Biochemist: The target is a histidine kinase/HSP90-like ATPase domain-containing protein from Pseudodesulfovibrio, with this sequence: MQAIVRWVVMPRRADVAIINAGLEAWMAVERFAPIDSRRLQVCVEGVFSYCVGAIRAGGGAEDIAVTLFRIDERLRVLIQHSGPPGEWDDCLKLDGCPSIKRTSFDAMGLFIARELLHSLSCDSRYDMAAGASLRTYDLAYLPGQGSVPR

The starting minibinder is: MRRRRRRDDADAIELFEEFLAYLQAKGLGTERLEERVARVIADINGYSPEKGEEFLAEARRRVRRRRRRRAA

Here is the predicted structure of the unmutated complex.
Amino acid sequence: MQAIVRWVVMPRRADVAIINAGLEAWMAVERFAPIDSRRLQVCVEGVFSYCVGAIRAGGGAEDIAVTLFRIDERLRVLIQHSGPPGEWDDCLKLDGCPSIKRTSFDAMGLFIARELLHSLSCDSRYDMAAGASLRTYDLAYLPGQGSVPR
Amino acid sequence: MRRRRRRDDADAIELFEEFLAYLQAKGLGTERLEERVARVIADINGYSPEKGEEFLAEARRRVRRRRRRRAA
Repeated sequence: MQAIVRWVVMPRRADVAIINAGLEAWMAVERFAPIDSRRLQVCVEGVFSYCVGAIRAGGGAEDIAVTLFRIDERLRVLIQHSGPPGEWDDCLKLDGCPSIKRTSFDAMGLFIARELLHSLSCDSRYDMAAGASLRTYDLAYLPGQGSVPR
Repeated sequence: MRRRRRRDDADAIELFEEFLAYLQAKGLGTERLEERVARVIADINGYSPEKGEEFLAEARRRVRRRRRRRAA
């Protein structure tokens, strides 16, 4: 699996715009439908903002890495950081979560992303360049879902 | 739920309105997706599906009203 592009940014919610601008441009060049681009951008924004929230709640400022991959017709986005786990990470692992009900924009963005993605998972993966394990959010998107014409 | 003081209906409708407007601004505001999102929002916030539908209907009215005011 070969990375197409990798962004590394500070944990600031507004900086997701940099990532999504690049994603939009790449998807347009590769002739993906605009609806697929918009859906994936919403998902990336949701998961990225969730990670920013987790890092800030831990009092840190760890950078967030976002990496785009393509495997046949499927797109994968990895969002990684060395900060603390998010409040809802265990819910992602269970894939049937949760009975815990709270209002949070970050939580809703995360679960909307899960609804739009083919899959959304989280684990810890060792990164040799970092010399550390990274919280890794794996966003798998399958273009062409729903009734939108290509 | 013994009590709903921590989140009243007005706050819930505002939340639904914000997400509906967000989806529409991103060009994702289809009836089907709005219904899926409304179910997710209702579930996360501890509302029944019926309340979620009620809040979605009101949020739709508010978003339409906002668009008419801006067009004038």

Structural biologist: Every structure and binding outcome here is computed, and none is measured.

Biochemist: The first candidate has Asp43→Arg, in the binder's second helix. What does it do?

Structural biologist: The starting design has no reliable placement on the target, so Asp43 has no known partner. Reversing its charge leaves predicted affinity about the same, and the placement stays uncertain.

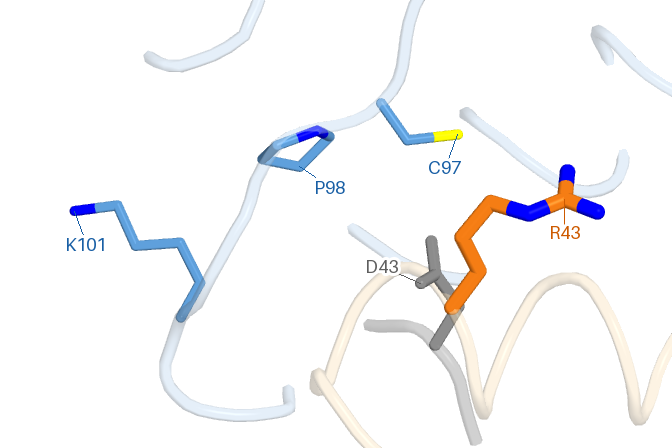
Asp43→Arg near target Cys97, Pro98 and Lys101, with the old side chain gray, the new one orange and target residues blue. Here and below, any dashes link polar atoms that lie close in one sampled model; the text follows the consensus of the predictions, so the two can differ.

Biochemist: And Arg7→Pro, early in the first helix?

Structural biologist: Arg7 has no defined contacts either. The mutation is expected to make little difference. Proline can disrupt a helix, but with the binder still unplaced, its effect here is hard to interpret.

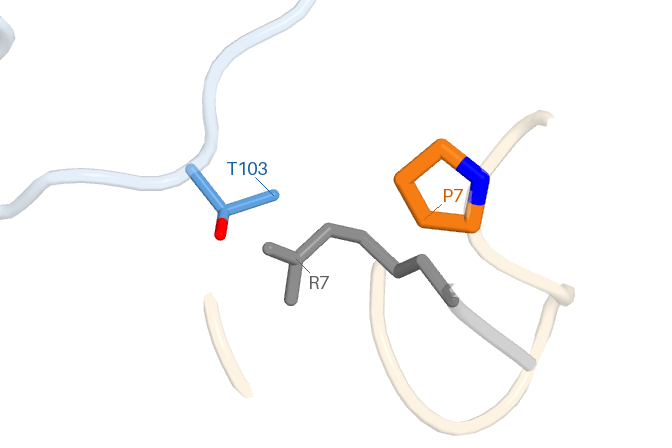
Arg7→Pro, shown with target Thr103.

Biochemist: What about Leu28→Glu, in the loop between those helices?

Structural biologist: No partner can be assigned to Leu28 in the starting design. This candidate is predicted to bind more weakly. It also lacks a dependable position, so I can only suggest that a charge suits this spot less than a hydrophobic side chain.

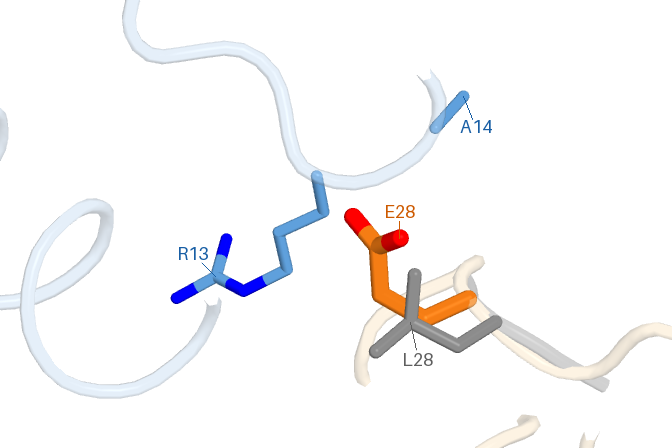
Leu28→Glu with target Arg13 and Ala14, the old binder overlaid on the new pose.

Biochemist: Leu15→Tyr?

Structural biologist: Leu15 is in the first helix, with no established contacts. Predicted affinity falls. The larger ring may fit poorly, though the uncertain complex can't confirm that.

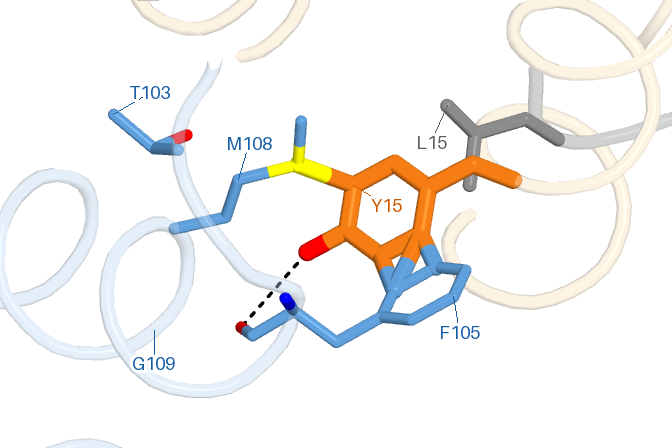
Leu15→Tyr beside target Thr103, Phe105, Met108 and Gly109.

Biochemist: And Leu15→Gln, at the same position?

Structural biologist: Against the same starting leucine, expected binding hardly changes. Glutamine is polar but closer to leucine in size, so bulk may be tyrosine's problem. Neither variant docks convincingly.

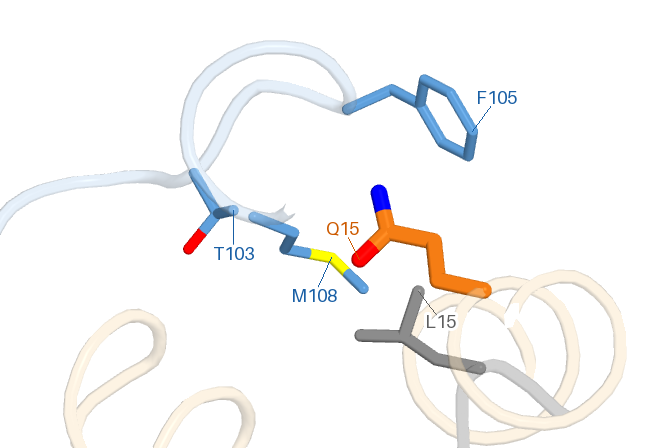
Leu15→Gln beside target Thr103, Phe105 and Met108.

Biochemist: What does Asp43→Ala do?

Structural biologist: It removes the charge from that partnerless aspartate, and is expected neither to help nor to hurt. The binder remains unplaced, and negative, positive and neutral side chains all fare alike here.

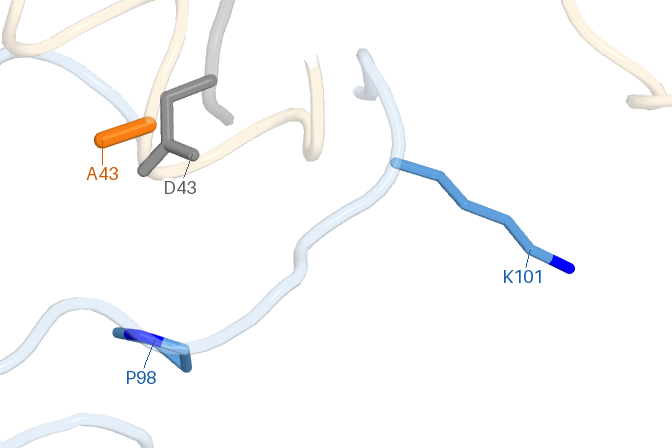
Asp43→Ala near target Pro98 and Lys101.

Biochemist: How about Arg7→Lys?

Structural biologist: This keeps the positive charge at a position with no assigned contacts. Predicted affinity holds steady, and no clear binding mode emerges.

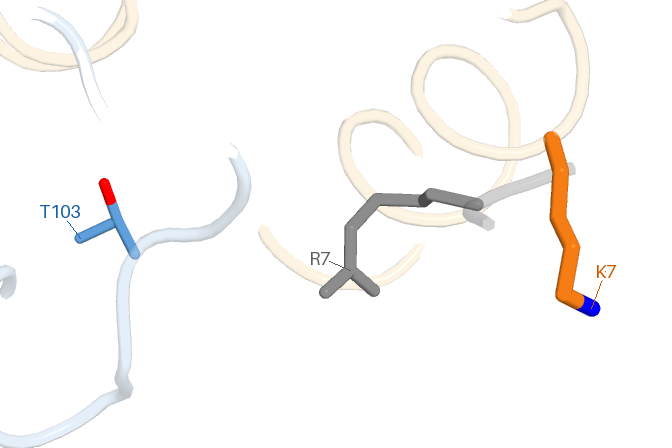
Arg7→Lys, shown with target Thr103.

Biochemist: Lys26→Phe, at the end of the first helix?

Structural biologist: Lys26 has no trustworthy contacts in the starting design. The candidate is predicted to bind about as well as before. Its position is still uncertain, so this says little about what a formed interface would need.

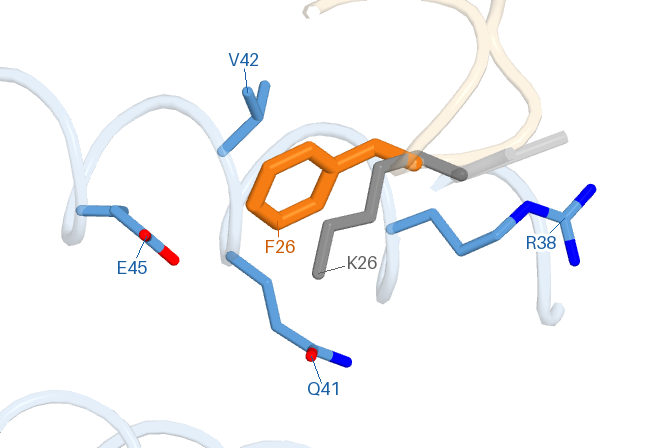
Lys26→Phe with target Arg38, Gln41, Val42 and Glu45.

Biochemist: Val37→His?

Structural biologist: Val37 lies in the second helix, again without known partners. The mutation is expected to hurt. A larger, polar ring may be a poor substitute for a compact hydrophobic group, but there are no firm contacts to test that against.

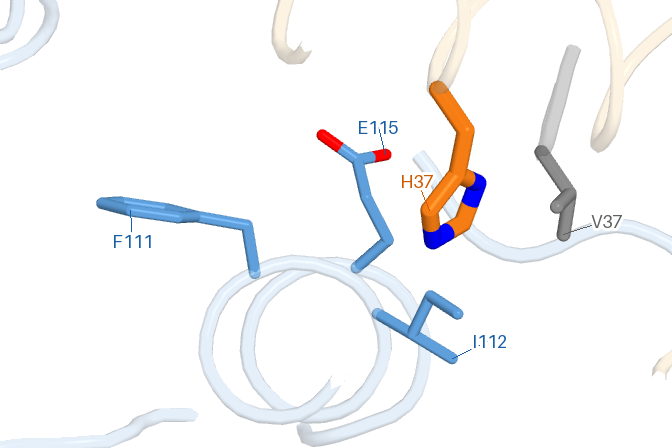
Val37→His with target Phe111, Ile112 and Glu115.

Biochemist: What happens with Gly46→Asp?

Structural biologist: Gly46 is in the loop after the second helix, with no identifiable contact. Predicted affinity stays roughly level, and the added acid doesn't settle the binder anywhere.

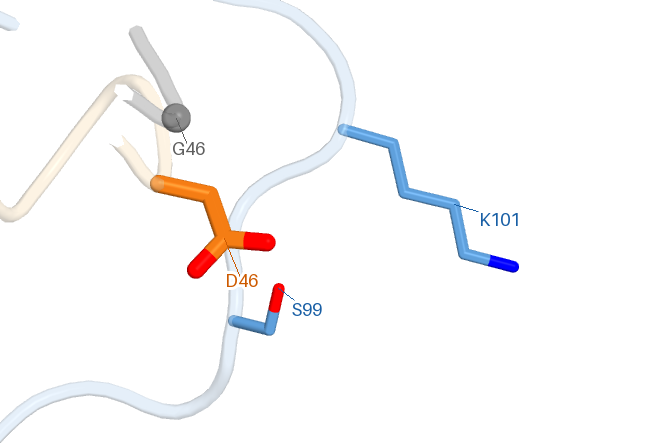
Gly46→Asp near target Ser99 and Lys101.

Biochemist: And its neighbor, Asn45→Val?

Structural biologist: Asn45 ends the second helix and likewise has no defined partner. This is expected to be neither a stronger nor a weaker binder, and it remains unplaced. The starting sequence is still the best design so far.

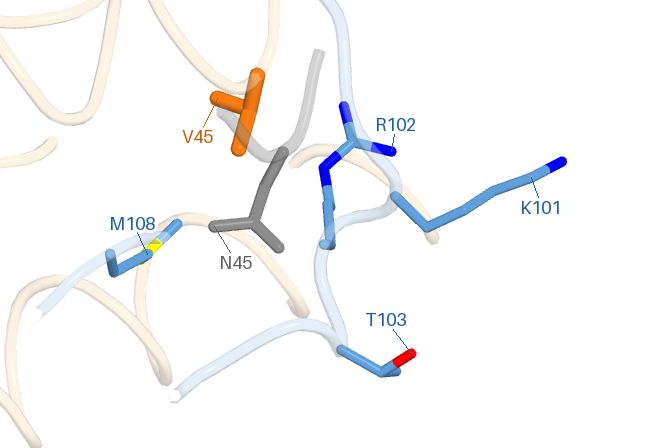
Asn45→Val with target Lys101, Arg102, Thr103 and Met108.

Biochemist: What about Glu18→Gln together with Asn45→Gln?

Structural biologist: Neither original residue, one on each helix, has reliable contacts. Predicted affinity rises, and both mutations are carried forward. The binder now takes a defined position, with Gln45 just grazing target Ile100, Lys101 and Thr103, while Gln18 makes no consistent contact. Losing a negative charge or gaining reach could matter, but those slight contacts don't explain the gain, and neither mutation can be credited alone.

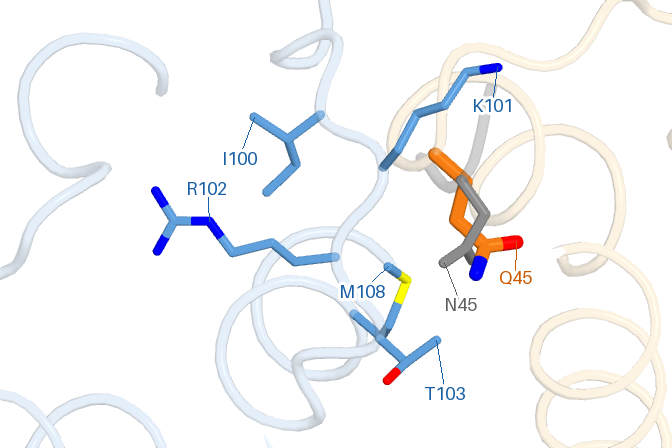
Asn45→Gln, one of the pair, with target Ile100, Lys101, Arg102, Thr103 and Met108.

Biochemist: On that background, what does Phe19→Met do?

Structural biologist: Phe19, in the first helix, rests against target Phe105, Met108 and Ile112. With methionine, the binder is predicted to bind much more tightly, and this becomes the best design so far.

Met19 itself keeps only the Met108 contact, but the interface shifts around it. Binder Asp8 and Asp11 form salt bridges with target Arg102, and binder Leu23 meets target Ile112. Meanwhile binder Val40 leaves target Glu115, and binder Ile44 loses its packing against Met108 and its backbone hydrogen bond to Ile100. My inference is that a slimmer, flexible side chain lets the helices seat better than the rigid ring allows.

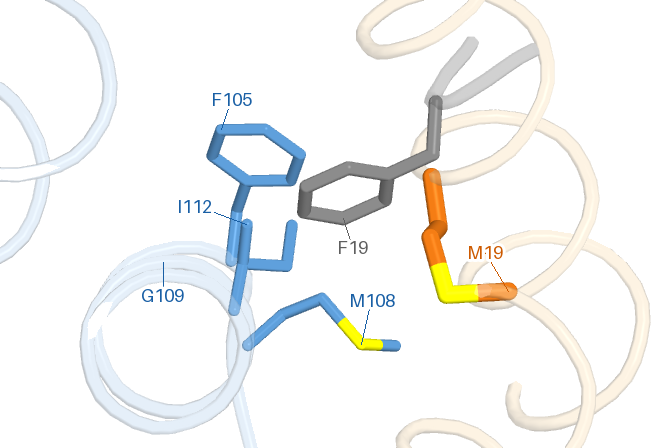
Phe19→Met with target Phe105, Met108, Gly109 and Ile112.

Biochemist: How does Leu15→Phe with Ile41→Gly compare?

Structural biologist: Leu15 lies against target Thr103, Ser104, Phe105 and Met108, while Ile41, on the second helix, touches Met108 and Phe111. This candidate is expected to be a much weaker binder, so neither mutation is kept.

Phe15 retains only Thr103 and Met108, and Gly41 has no lasting contact. The salt bridge from binder Asp11 to Arg102 disappears, as does the packing of binder Tyr22 on Phe105 and Leu28 on Arg38. Glycine removes a hydrophobic side chain and tends to destabilize helices, while the ring at 15 may crowd the interface, echoing the tyrosine result. Either or both could be responsible.

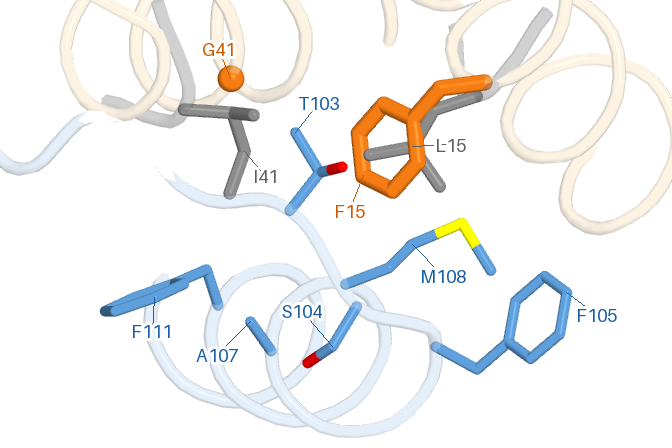
Leu15→Phe and Ile41→Gly with target Thr103, Ser104, Phe105, Ala107, Met108 and Phe111.

Biochemist: And Leu28→Phe?

Structural biologist: In the best design so far, this loop leucine nestles among Ile35, Arg38, Arg39 and Val42 on a target helix. Predicted affinity falls sharply. The binder no longer has a credible placement, so the leucine stays. Since glutamate is also unfavorable, the site probably needs both hydrophobicity and leucine's size and shape.

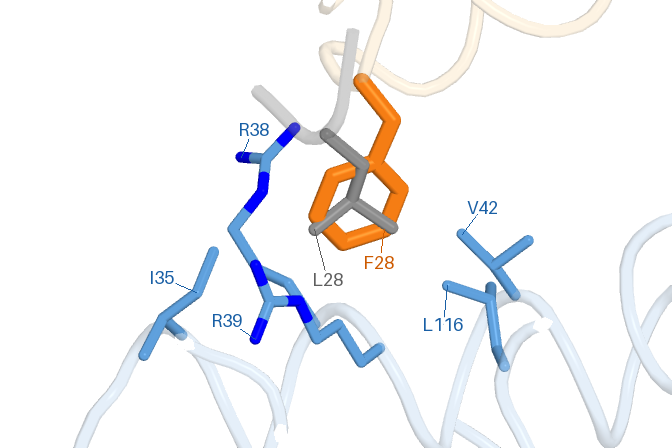
Leu28→Phe with target Ile35, Arg38, Arg39, Val42 and Leu116.

Biochemist: What about Arg36→Asn, in the second helix?

Structural biologist: Arg36 leans on target Glu115 and forms a salt bridge with it. The mutation is expected to help, and it is kept. Asn36 still touches Glu115, now through a hydrogen bond, and binder Val37 gains a contact with target Phe111. The shorter side chain may let the helix settle against the hydrophobic surface, making up for the lost charge pair.

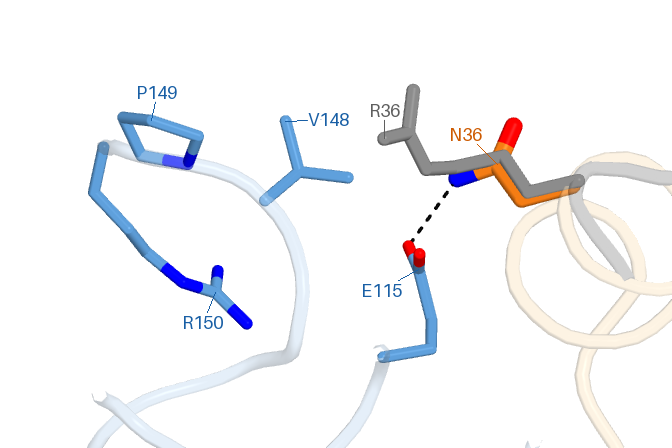
Arg36→Asn with target Glu115, Val148, Pro149 and Arg150.

Biochemist: Which design comes out best overall?

Structural biologist: The one combining Glu18→Gln, Phe19→Met, Arg36→Asn and Asn45→Gln. It is predicted to bind far more tightly than the start, with a confidently modelled interface. Its sequence is: MRRRRRRDDADAIELFEQMLAYLQAKGLGTERLEENVARVIADIQGYSPEKGEEFLAEARRRVRRRRRRRAA

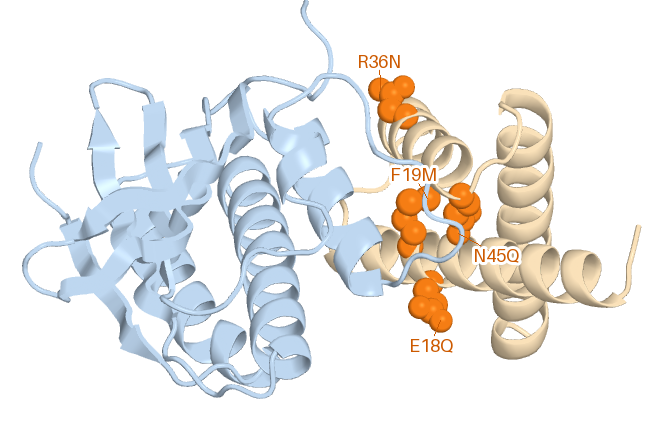
The final complex, with the target pale blue, the binder pale orange and the mutated side chains as orange spheres.

Biochemist: So what does this target want from a binder?

Structural biologist: The predictions favor hydrophobic side chains from two helices covering target Phe105, Met108, Phe111 and Ile112. Binder Leu15, Phe16, Met19, Val37 and Ile41 gather around Met108, with Leu23 on Ile112 and Val40 on Phe111. Ile44 extends the patch to Trp88 and Cys97, and Leu33 to Glu115 and Leu116. Binder Leu28 fills the neighboring site by Ile35 and Val42.

Polar groups line the edges. Binder Asp11 pairs with Arg102, Tyr22 and Lys26 engage Glu45, and Lys26 also makes a backbone hydrogen bond with Arg38. Neutral amides suit positions 36 and 45, hydrogen bonding to Glu115 and Thr103, while Gln18 now rests on Phe105. Many of these contacts are seen in the model without being tested individually.

The predictions argue against aromatic rings at 19 and 28 and probably 15, an acid at 28, and histidine at 37. Glycine at 41 is suspect, though it appears only in a pair. Fit seems to matter more than bulk or an extra salt bridge, since smaller side chains at 19 and 36 both raise predicted affinity.